# Mutational analysis of a nanobody against an NtrC family transcriptional regulator

The starting design was a nanobody (VHH) modelled against a largely helical surface of an NtrC family transcriptional regulator ATPase-domain protein from Enterobacteriaceae. All structures and binding outcomes described here were computed rather than measured.

Target sequence: MGIEELLGEQGYAHLSQLLSGYLNDKQIALINKNMVREFSLHNVVNSLTILNASKTMGHIETIIAEWQHTLGFNFNNNLIISLYIHLSCMIERLVMRNEITHYKNLAEFNEQHGDFIAMVNHSFQRLKILYNVALPIAEIGYIHDIFELRIEDFRW

Starting nanobody: QVQLQESGGGLVQAGGSLRLSCAASGNWSEFKYMGWYRQAPGKEREFVAGIFGRGPAYYADSVKGRFTISRDNAKNTVYLQMNSLKPEDTAVYYCAVANGFLSIFSSKHRYWGQGTQVTVSS

Predicted structure:
Amino acid sequence: MGIEELLGEQGYAHLSQLLSGYLNDKQIALINKNMVREFSLHNVVNSLTILNASKTMGHIETIIAEWQHTLGFNFNNNLIISLYIHLSCMIERLVMRNEITHYKNLAEFNEQHGDFIAMVNHSFQRLKILYNVALPIAEIGYIHDIFELRIEDFRW
Amino acid sequence: QVQLQESGGGLVQAGGSLRLSCAASGNWSEFKYMGWYRQAPGKEREFVAGIFGRGPAYYADSVKGRFTISRDNAKNTVYLQMNSLKPEDTAVYYCAVANGFLSIFSSKHRYWGQGTQVTVSS
């Protein structure tokens, strides 16, 4: 069983099955968190050209923790990996002044998801100051798409 | 079923204040999001302010510093304190609640109130 299989859709459940006889739930959760972070770091290192991947992911880890707290539940591995990779690439686009400004149905998105837009803008305030960048609504739309694509991963 | 009852709207002069409230019935202790939206004549509905279950309050830029949202979780009630009102704040104000994460990302899972009219005269 490779690390990619453990990080997949059922990866935490598989990890728990493998380790429950040896480790408690808190220890298993920590191992899972570290595995997700290391896999994400590998992909971010290969995707960034000017930003330090580890520092950038540190900022994103803080934002993910804030969003989990704000929204009231934990994200699964696939969502966290998607966020690490996407947000790292997005921050580099912003720093390089290559921000995405076009989003299909932008007016509709702005109308229907002002609450999400406000949450994202709040969470990125420190990074916008740190890097002296703006965060266009179109970029927020692509963040929303990641959550919408993963909506079935939240299981109700 | 979830039923929403808005109150507190009315006519007020520019510079005045109003306090809106919205009570959700049905003993819904799991509302993860409560918020206020508004729709002016001839415009699309827009976000005003929202509170997620554990996070800070969030505001549209147009009302930041003038409006304050708060919630009473024991009563499943959300409030909007509106200060320094301007004629451009004139709209029907709707409360919305959501009992799960899905409603932030899909509007079909939100519950909406009937709306309360706020009119700000110059």
């Amino acid at each position: 069983m490779g690390i990619e299989e453990l990080l997949g859709e059922q990866g935490y459940a598989h990890l728990s099955q493998l380790l429950s006889g040896y480790l408690n739930d808190k220890q298993i959760a920590l191992i899972n968190k570290n595995m997700v972070r290391e896999f994400s770091l590998h992909n971010v290192v290969n995707s960034l050209t000017i930003l330090n991947a580890s520092k950038t992911m540190g900022h994103i880890e803080t934002i993910i923790a804030e969003w989990q707290h704000t929204l009231g539940f934990n994200f699964n591995n696939n969502l966290i990996i998607s966020l690490y990779i996407h947000l790292s690439c997005m921050i580099e686009r912003l720093v390089m002044r290559n921000e995405i400004t076009h989003y299909k149905n932008l007016a509709e998105f702005n109308e229907q998801h002002g609450d999400f837009i406000a949450m994202v803008n709040h969470s990125f305030q420190r990074l916008k100051i740190l890097y002296n960048v703006a965060l266009p609504i179109a970029e927020i739309g692509y963040i929303h798409d990641i959550f919408e694509l993963r909506i079935e991963d939240f299981r109700w | 079923q979830v039923q929403l009852q808005e109150s507190g709207g009315g006519l007020v002069q520019a510079g005045g204040s109003l306090r809106l409230s919205c009570a959700a019935s049905g003993n819904w202790s799991e509302f993860k999001y409560m918020g206020w939206y508004r729709q002016a004549p001839g415009k699309e509905r827009e976000f005003v302010a929202g509170i997620f279950g554990r996070g800070p309050a969030y505001y549209a830029d147009s009302v930041k510093g003038r409006f304050t949202i708060s919630r009473d979780n024991a009563k499943n009630t959300v409030y909007l304190q509106m200060n320094s009102l301007k004629p451009e704040d004139t709209a029907v104000y709707y409360c919305a609640v959501a009992n799960g994460f899905l409603s932030i990302f899909s509007s079909k899972h939100r519950y909406w109130g009937q709306g309360t009219q706020v009119t700000v005269s110059s």

Residues were numbered sequentially along each chain, not by an antibody scheme. The binder's Y33 and Y37 hydrogen-bonded to target D115, with which R110 formed a salt bridge. Framework F47 and CDR2 residues F52 and Y58 covered target T70, L71, A118 and M119, while CDR3 residues F101, L102, I104 and F105 met a hydrophobic patch including target F73, F116, F147 and I151. Each design was built on the running best, initially this nanobody.

## Y59->I and F101->M

This pair came out behind in the prediction. Binder position 59 lost a marginal contact with target A118, while methionine at 101 kept target F73 and F154 but exchanged F147 for I151. Neither change could be singled out as the cause.

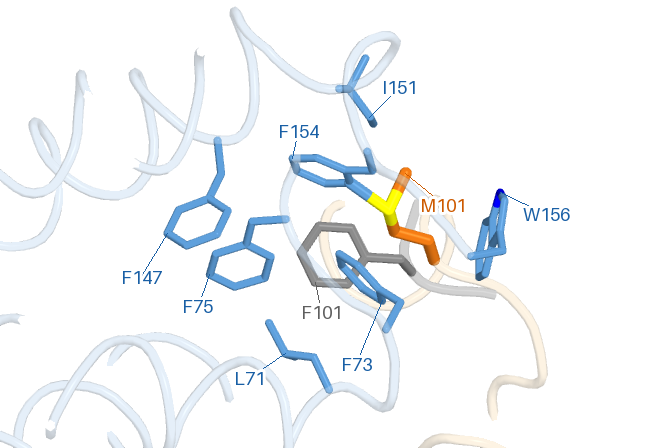
F101->M near target F73, F147, I151 and F154, with the old side chain gray, the new one orange and target residues blue. In every panel, a dashed line is a polar contact in that particular model; the text follows the consensus of the predictions, so the two can differ.

## F52->T, I104->K and F105->N

Computed binding fell sharply, and the nanobody could not be placed reliably. The original side chains had covered target L71, F116, M119 and F147, a nonpolar surface that polar or charged replacements probably suited poorly.

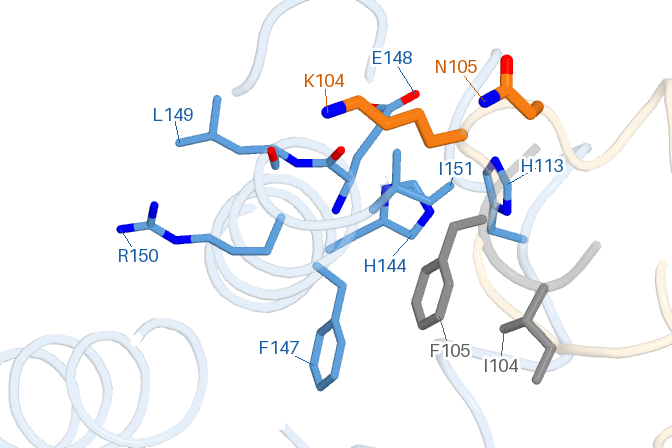
F105->N and I104->K overlaid on the earlier pose, near target H113, H144 and F147.

## F52->N

Alone, this mutation caused a large predicted loss and left the binding mode uncertain. The phenylalanine had rested against target T70, L71 and M119, and a small amide presumably could not replace that hydrophobic coverage.

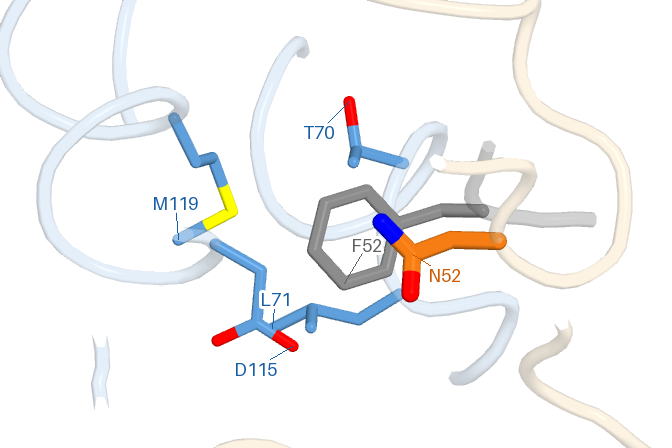
F52->N beside target T70, L71, D115 and M119.

## K32->R and F52->Y

The calculation favored this pair, which became the running best. Tyrosine preserved the ring's contacts, and its hydroxyl allowed hydrogen bonds to target D115 and the F116 backbone. In CDR1, arginine reached target W156, whereas lysine had only grazed L71 and G72. Binder Y37 also gained hydrogen bonds to the target backbone. Either mutation could have supplied the benefit.

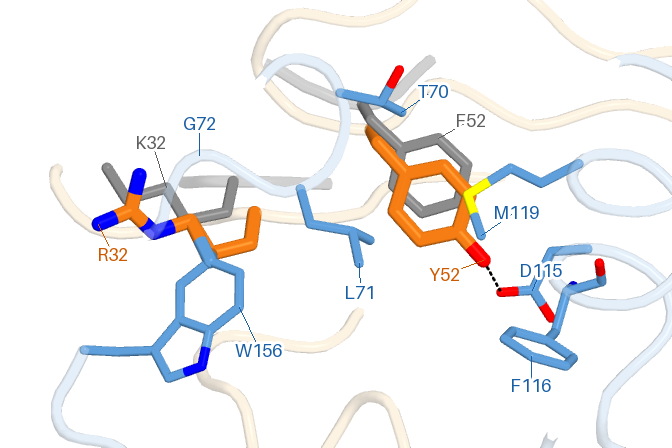
F52->Y and K32->R with target L71, D115, F116 and W156.

## Y52->L, F105->N and S107->H

This design came out far behind, with no dependable placement. It removed the tyrosine bonded to target D115, the phenylalanine against target F116 and F147, and the serine bonded to target Q112. Losing both rings was a plausible cause.

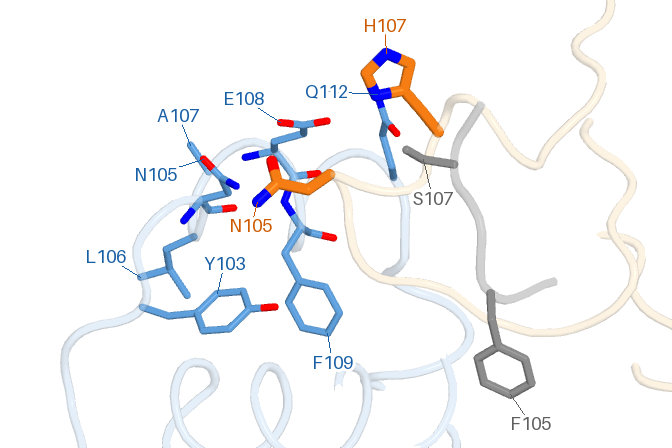
F105->N and S107->H overlaid on the earlier pose, with target E108, F109 and Q112.

## L102->Y and R110->E

These mutations were strongly disfavored, and no credible complex emerged. Binder L102 had touched target I151, and R110 had paired with target D115. Glutamate would be expected to repel that aspartate, although the bulkier tyrosine may also have contributed.

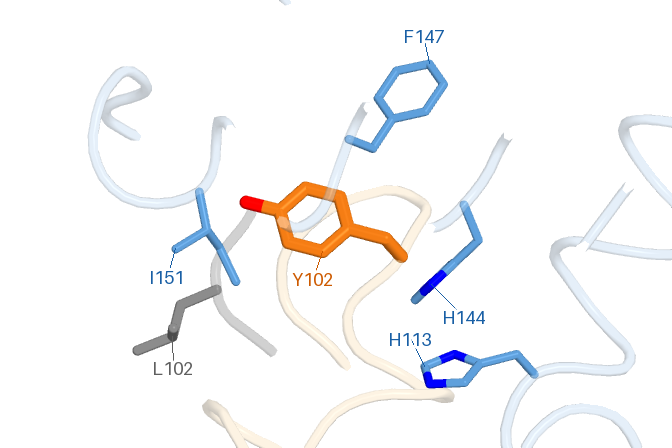
L102->Y overlaid on the earlier pose, near target F147 and I151.

## S107->V and R110->Y

A large predicted loss followed. Valine still touched target Q112 but lacked serine's hydrogen bond, and tyrosine replaced the salt bridge to target D115 with a hydrogen bond. Binder Y37 also lost its bonds to the target backbone, suggesting that the surrounding polar network had loosened.

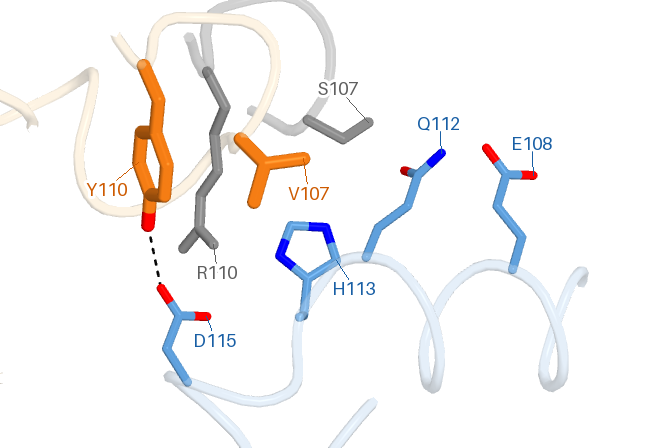
S107->V and R110->Y beside target Q112 and D115.

## G55->Y, I104->N and R110->H

Computed binding dropped steeply, leaving no trustworthy pose. Binder G55 and I104 had only brushed target T70 and H113, respectively. Histidine, shorter than arginine and mostly neutral, probably could not sustain the salt bridge to target D115, though its effect was not isolated.

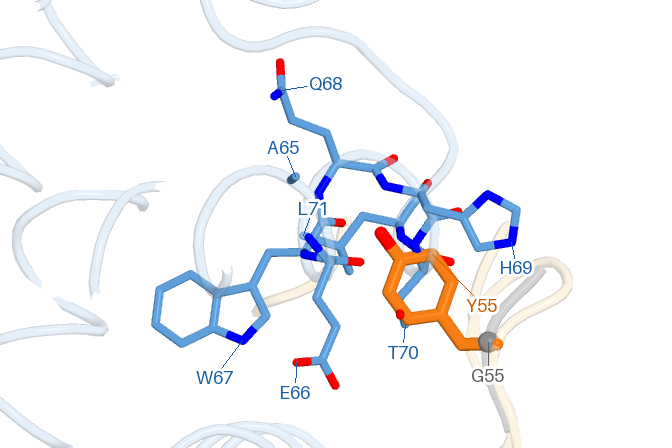
G55->Y overlaid on the earlier pose, near target H69, T70 and L71.

## L102->R

This single mutation produced a predicted gain and was carried forward. Arginine retained leucine's contact with target I151 and added a salt bridge to E152. That pairing apparently outweighed any repulsion from nearby target R155.

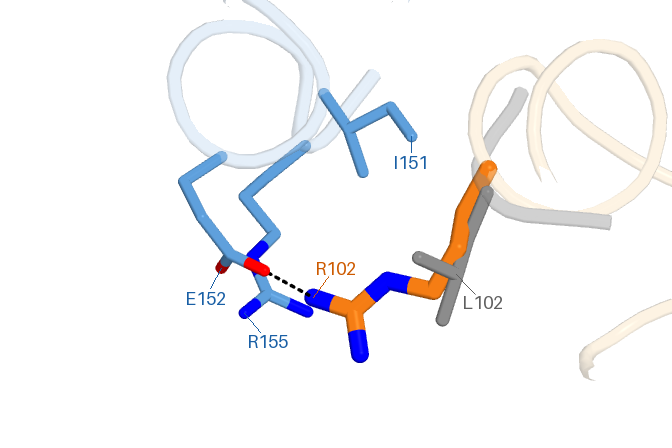
L102->R with target I151, E152 and R155.

## G100->L

Computed binding went down. Glycine had lain at the edge of target F73, and leucine found no lasting contact. Binder R32 and F101 also lost contact with target F73 and F147, respectively, so the added bulk may have disturbed CDR3.

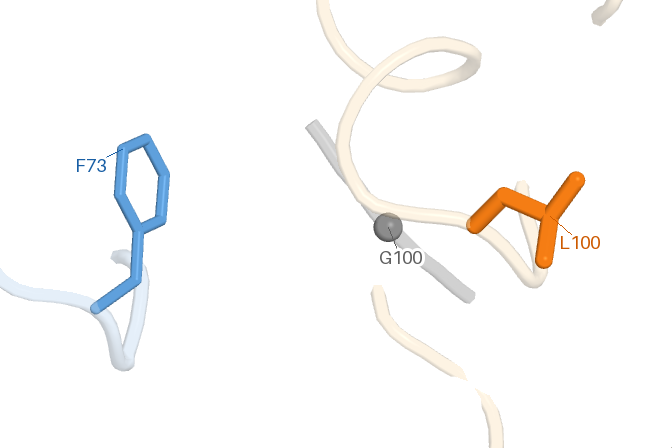
G100->L near target F73.

## Y33->R and Y58->N

The calculation strongly disfavored this pair and could not settle on a binding mode. Binder Y33 had leaned on target D115, and Y58 on target A118, M119 and H122. A positive charge near the aspartate apparently did not compensate for removing the rings.

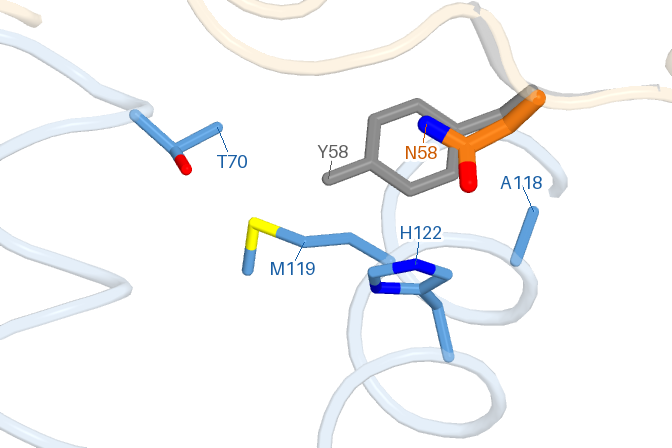
Y58->N overlaid on the earlier pose, with target A118, M119 and H122.

## F105->Q and R110->H

The design fell far behind in the prediction, and its pose shifted. Phenylalanine had spanned target L71, F116, H144, F147 and I151, whereas glutamine made only a backbone hydrogen bond to H113. Histidine reduced the salt bridge with target D115 to a hydrogen bond. Both losses plausibly mattered.

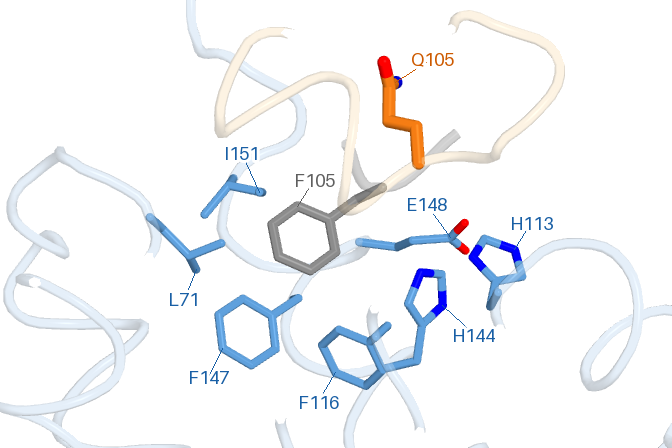
F105->Q among target H113, F116, H144 and F147.

## Y33->F and S107->R

Computed binding was essentially unchanged, and the pair was not retained. Phenylalanine still lay against target D115, suggesting that the hydroxyl was dispensable. Arginine traded serine's contacts with target Q112 for a salt bridge to E148.

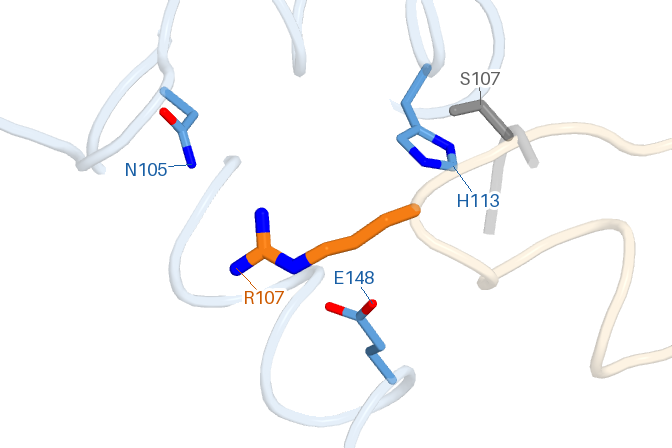
S107->R near target H113 and E148, with the old binder overlaid on the new pose.

## F101->I, F105->Y and S106->L

The result was a large predicted loss. Isoleucine kept target F73 and I151 but gave up F147, F154 and W156, while tyrosine lost target L71, F116 and F147. Its hydroxyl may have been unwelcome among these nonpolar residues. Leucine's new contact with target E148 did not rescue the design.

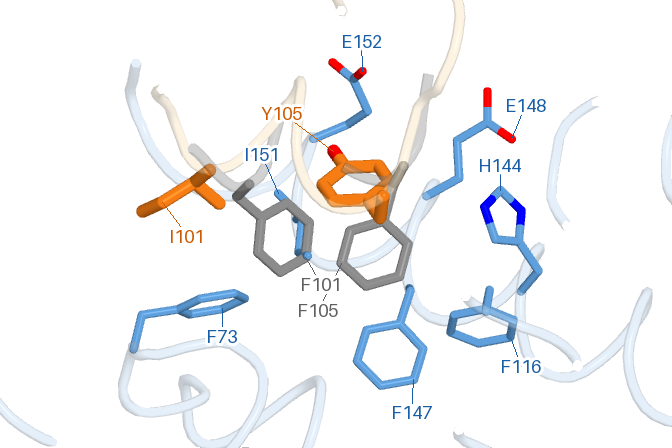
F105->Y and F101->I with target F73, F116, F147 and I151.

## R32->L, P56->S and F101->V

This design came out about level in the prediction, leaving the running best in place. Leucine lost arginine's hydrogen bond to the target G72 backbone, and valine reached only target F73 and I151. Gains in CDR2 may have compensated: serine met target T70, while binder R54 and Y58 hydrogen-bonded to target H69 and T70, respectively.

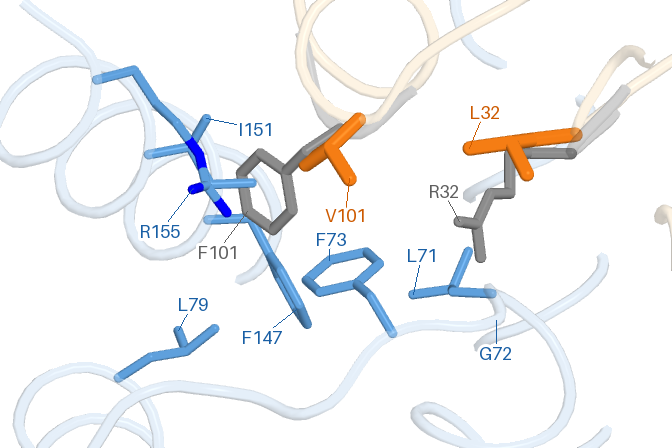
F101->V and R32->L near target L71, G72, F73 and I151.

## G53->D and R54->K

The calculation disfavored these CDR2 mutations. Aspartate made no stable contact where glycine had skimmed target T70, and lysine kept arginine's contact with target H69. These small local changes did not explain the loss, although binder Y37 also lost hydrogen bonds to the target backbone.

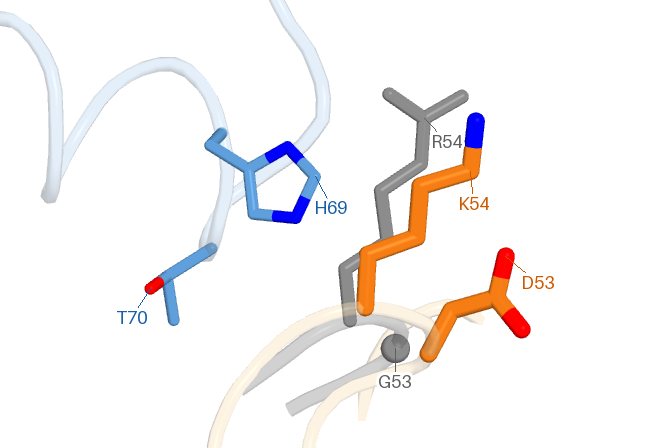
R54->K and G53->D beside target H69 and T70.

## W28->D, F101->V and I104->L

This design came out ahead in the prediction and became the running best. In a shifted pose, leucine kept isoleucine's contacts with target L71 and F73, adding F116, F147, F154 and a backbone hydrogen bond to H144. Valine retained target F73, F154 and W156 but released F147 and I151, perhaps making room for the leucine. Binder position 28 had no persistent contact before or after. The individual contributions remained unresolved.

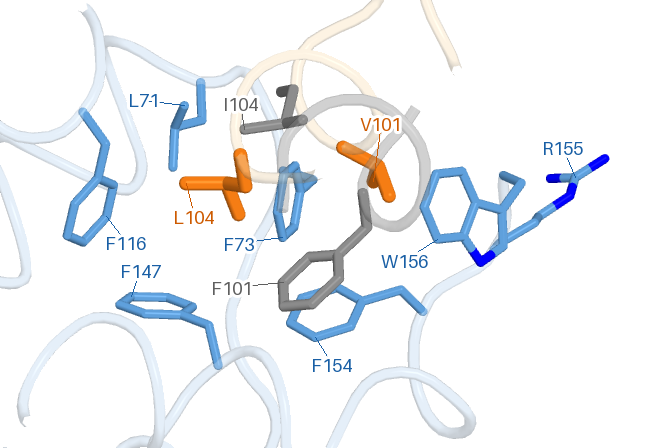
F101->V and I104->L among target L71, F73, F116, F147 and F154.

## The design combining W28->D, K32->R, F52->Y, F101->V, L102->R and I104->L

The best design overall carried these mutations and came out far ahead of the start in the prediction, with a confidently modelled interface.

Final nanobody: QVQLQESGGGLVQAGGSLRLSCAASGNDSEFRYMGWYRQAPGKEREFVAGIYGRGPAYYADSVKGRFTISRDNAKNTVYLQMNSLKPEDTAVYYCAVANGVRSLFSSKHRYWGQGTQVTVSS

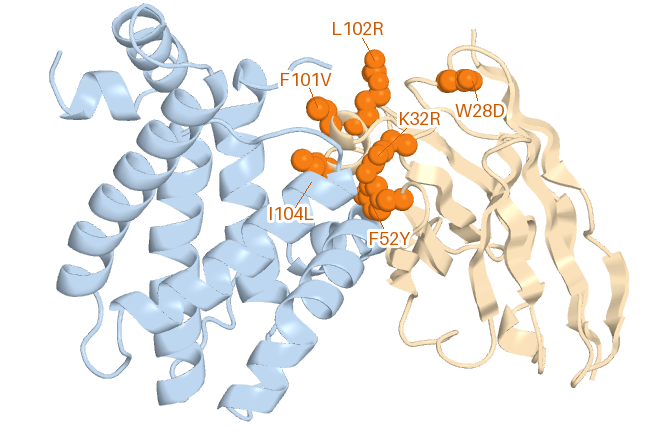
The final complex, with the target pale blue, the binder pale orange and side chains differing from the start as orange spheres.

The predictions favored a charged anchor within a broad hydrophobic interface. Binder R110 paired with target D115, supported by a hydrogen bond from binder Y37. Aromatic F47, Y52 and Y58 covered the target helices, while nonpolar L104 and F105 engaged the patch around target F147 and F154. Binder position 101 could be as small as valine in suitable combinations. Arginine was favored at 102, although it finally lay against target W156; its salt bridge, like the hydrogen bonds of binder Y52, did not persist.

The calculations argued against a small polar residue at binder position 52 and against leucine at 100. Every design replacing binder F105 or R110 suffered a large predicted loss, always alongside other mutations, so keeping that phenylalanine and arginine was the choice most consistent with the predictions.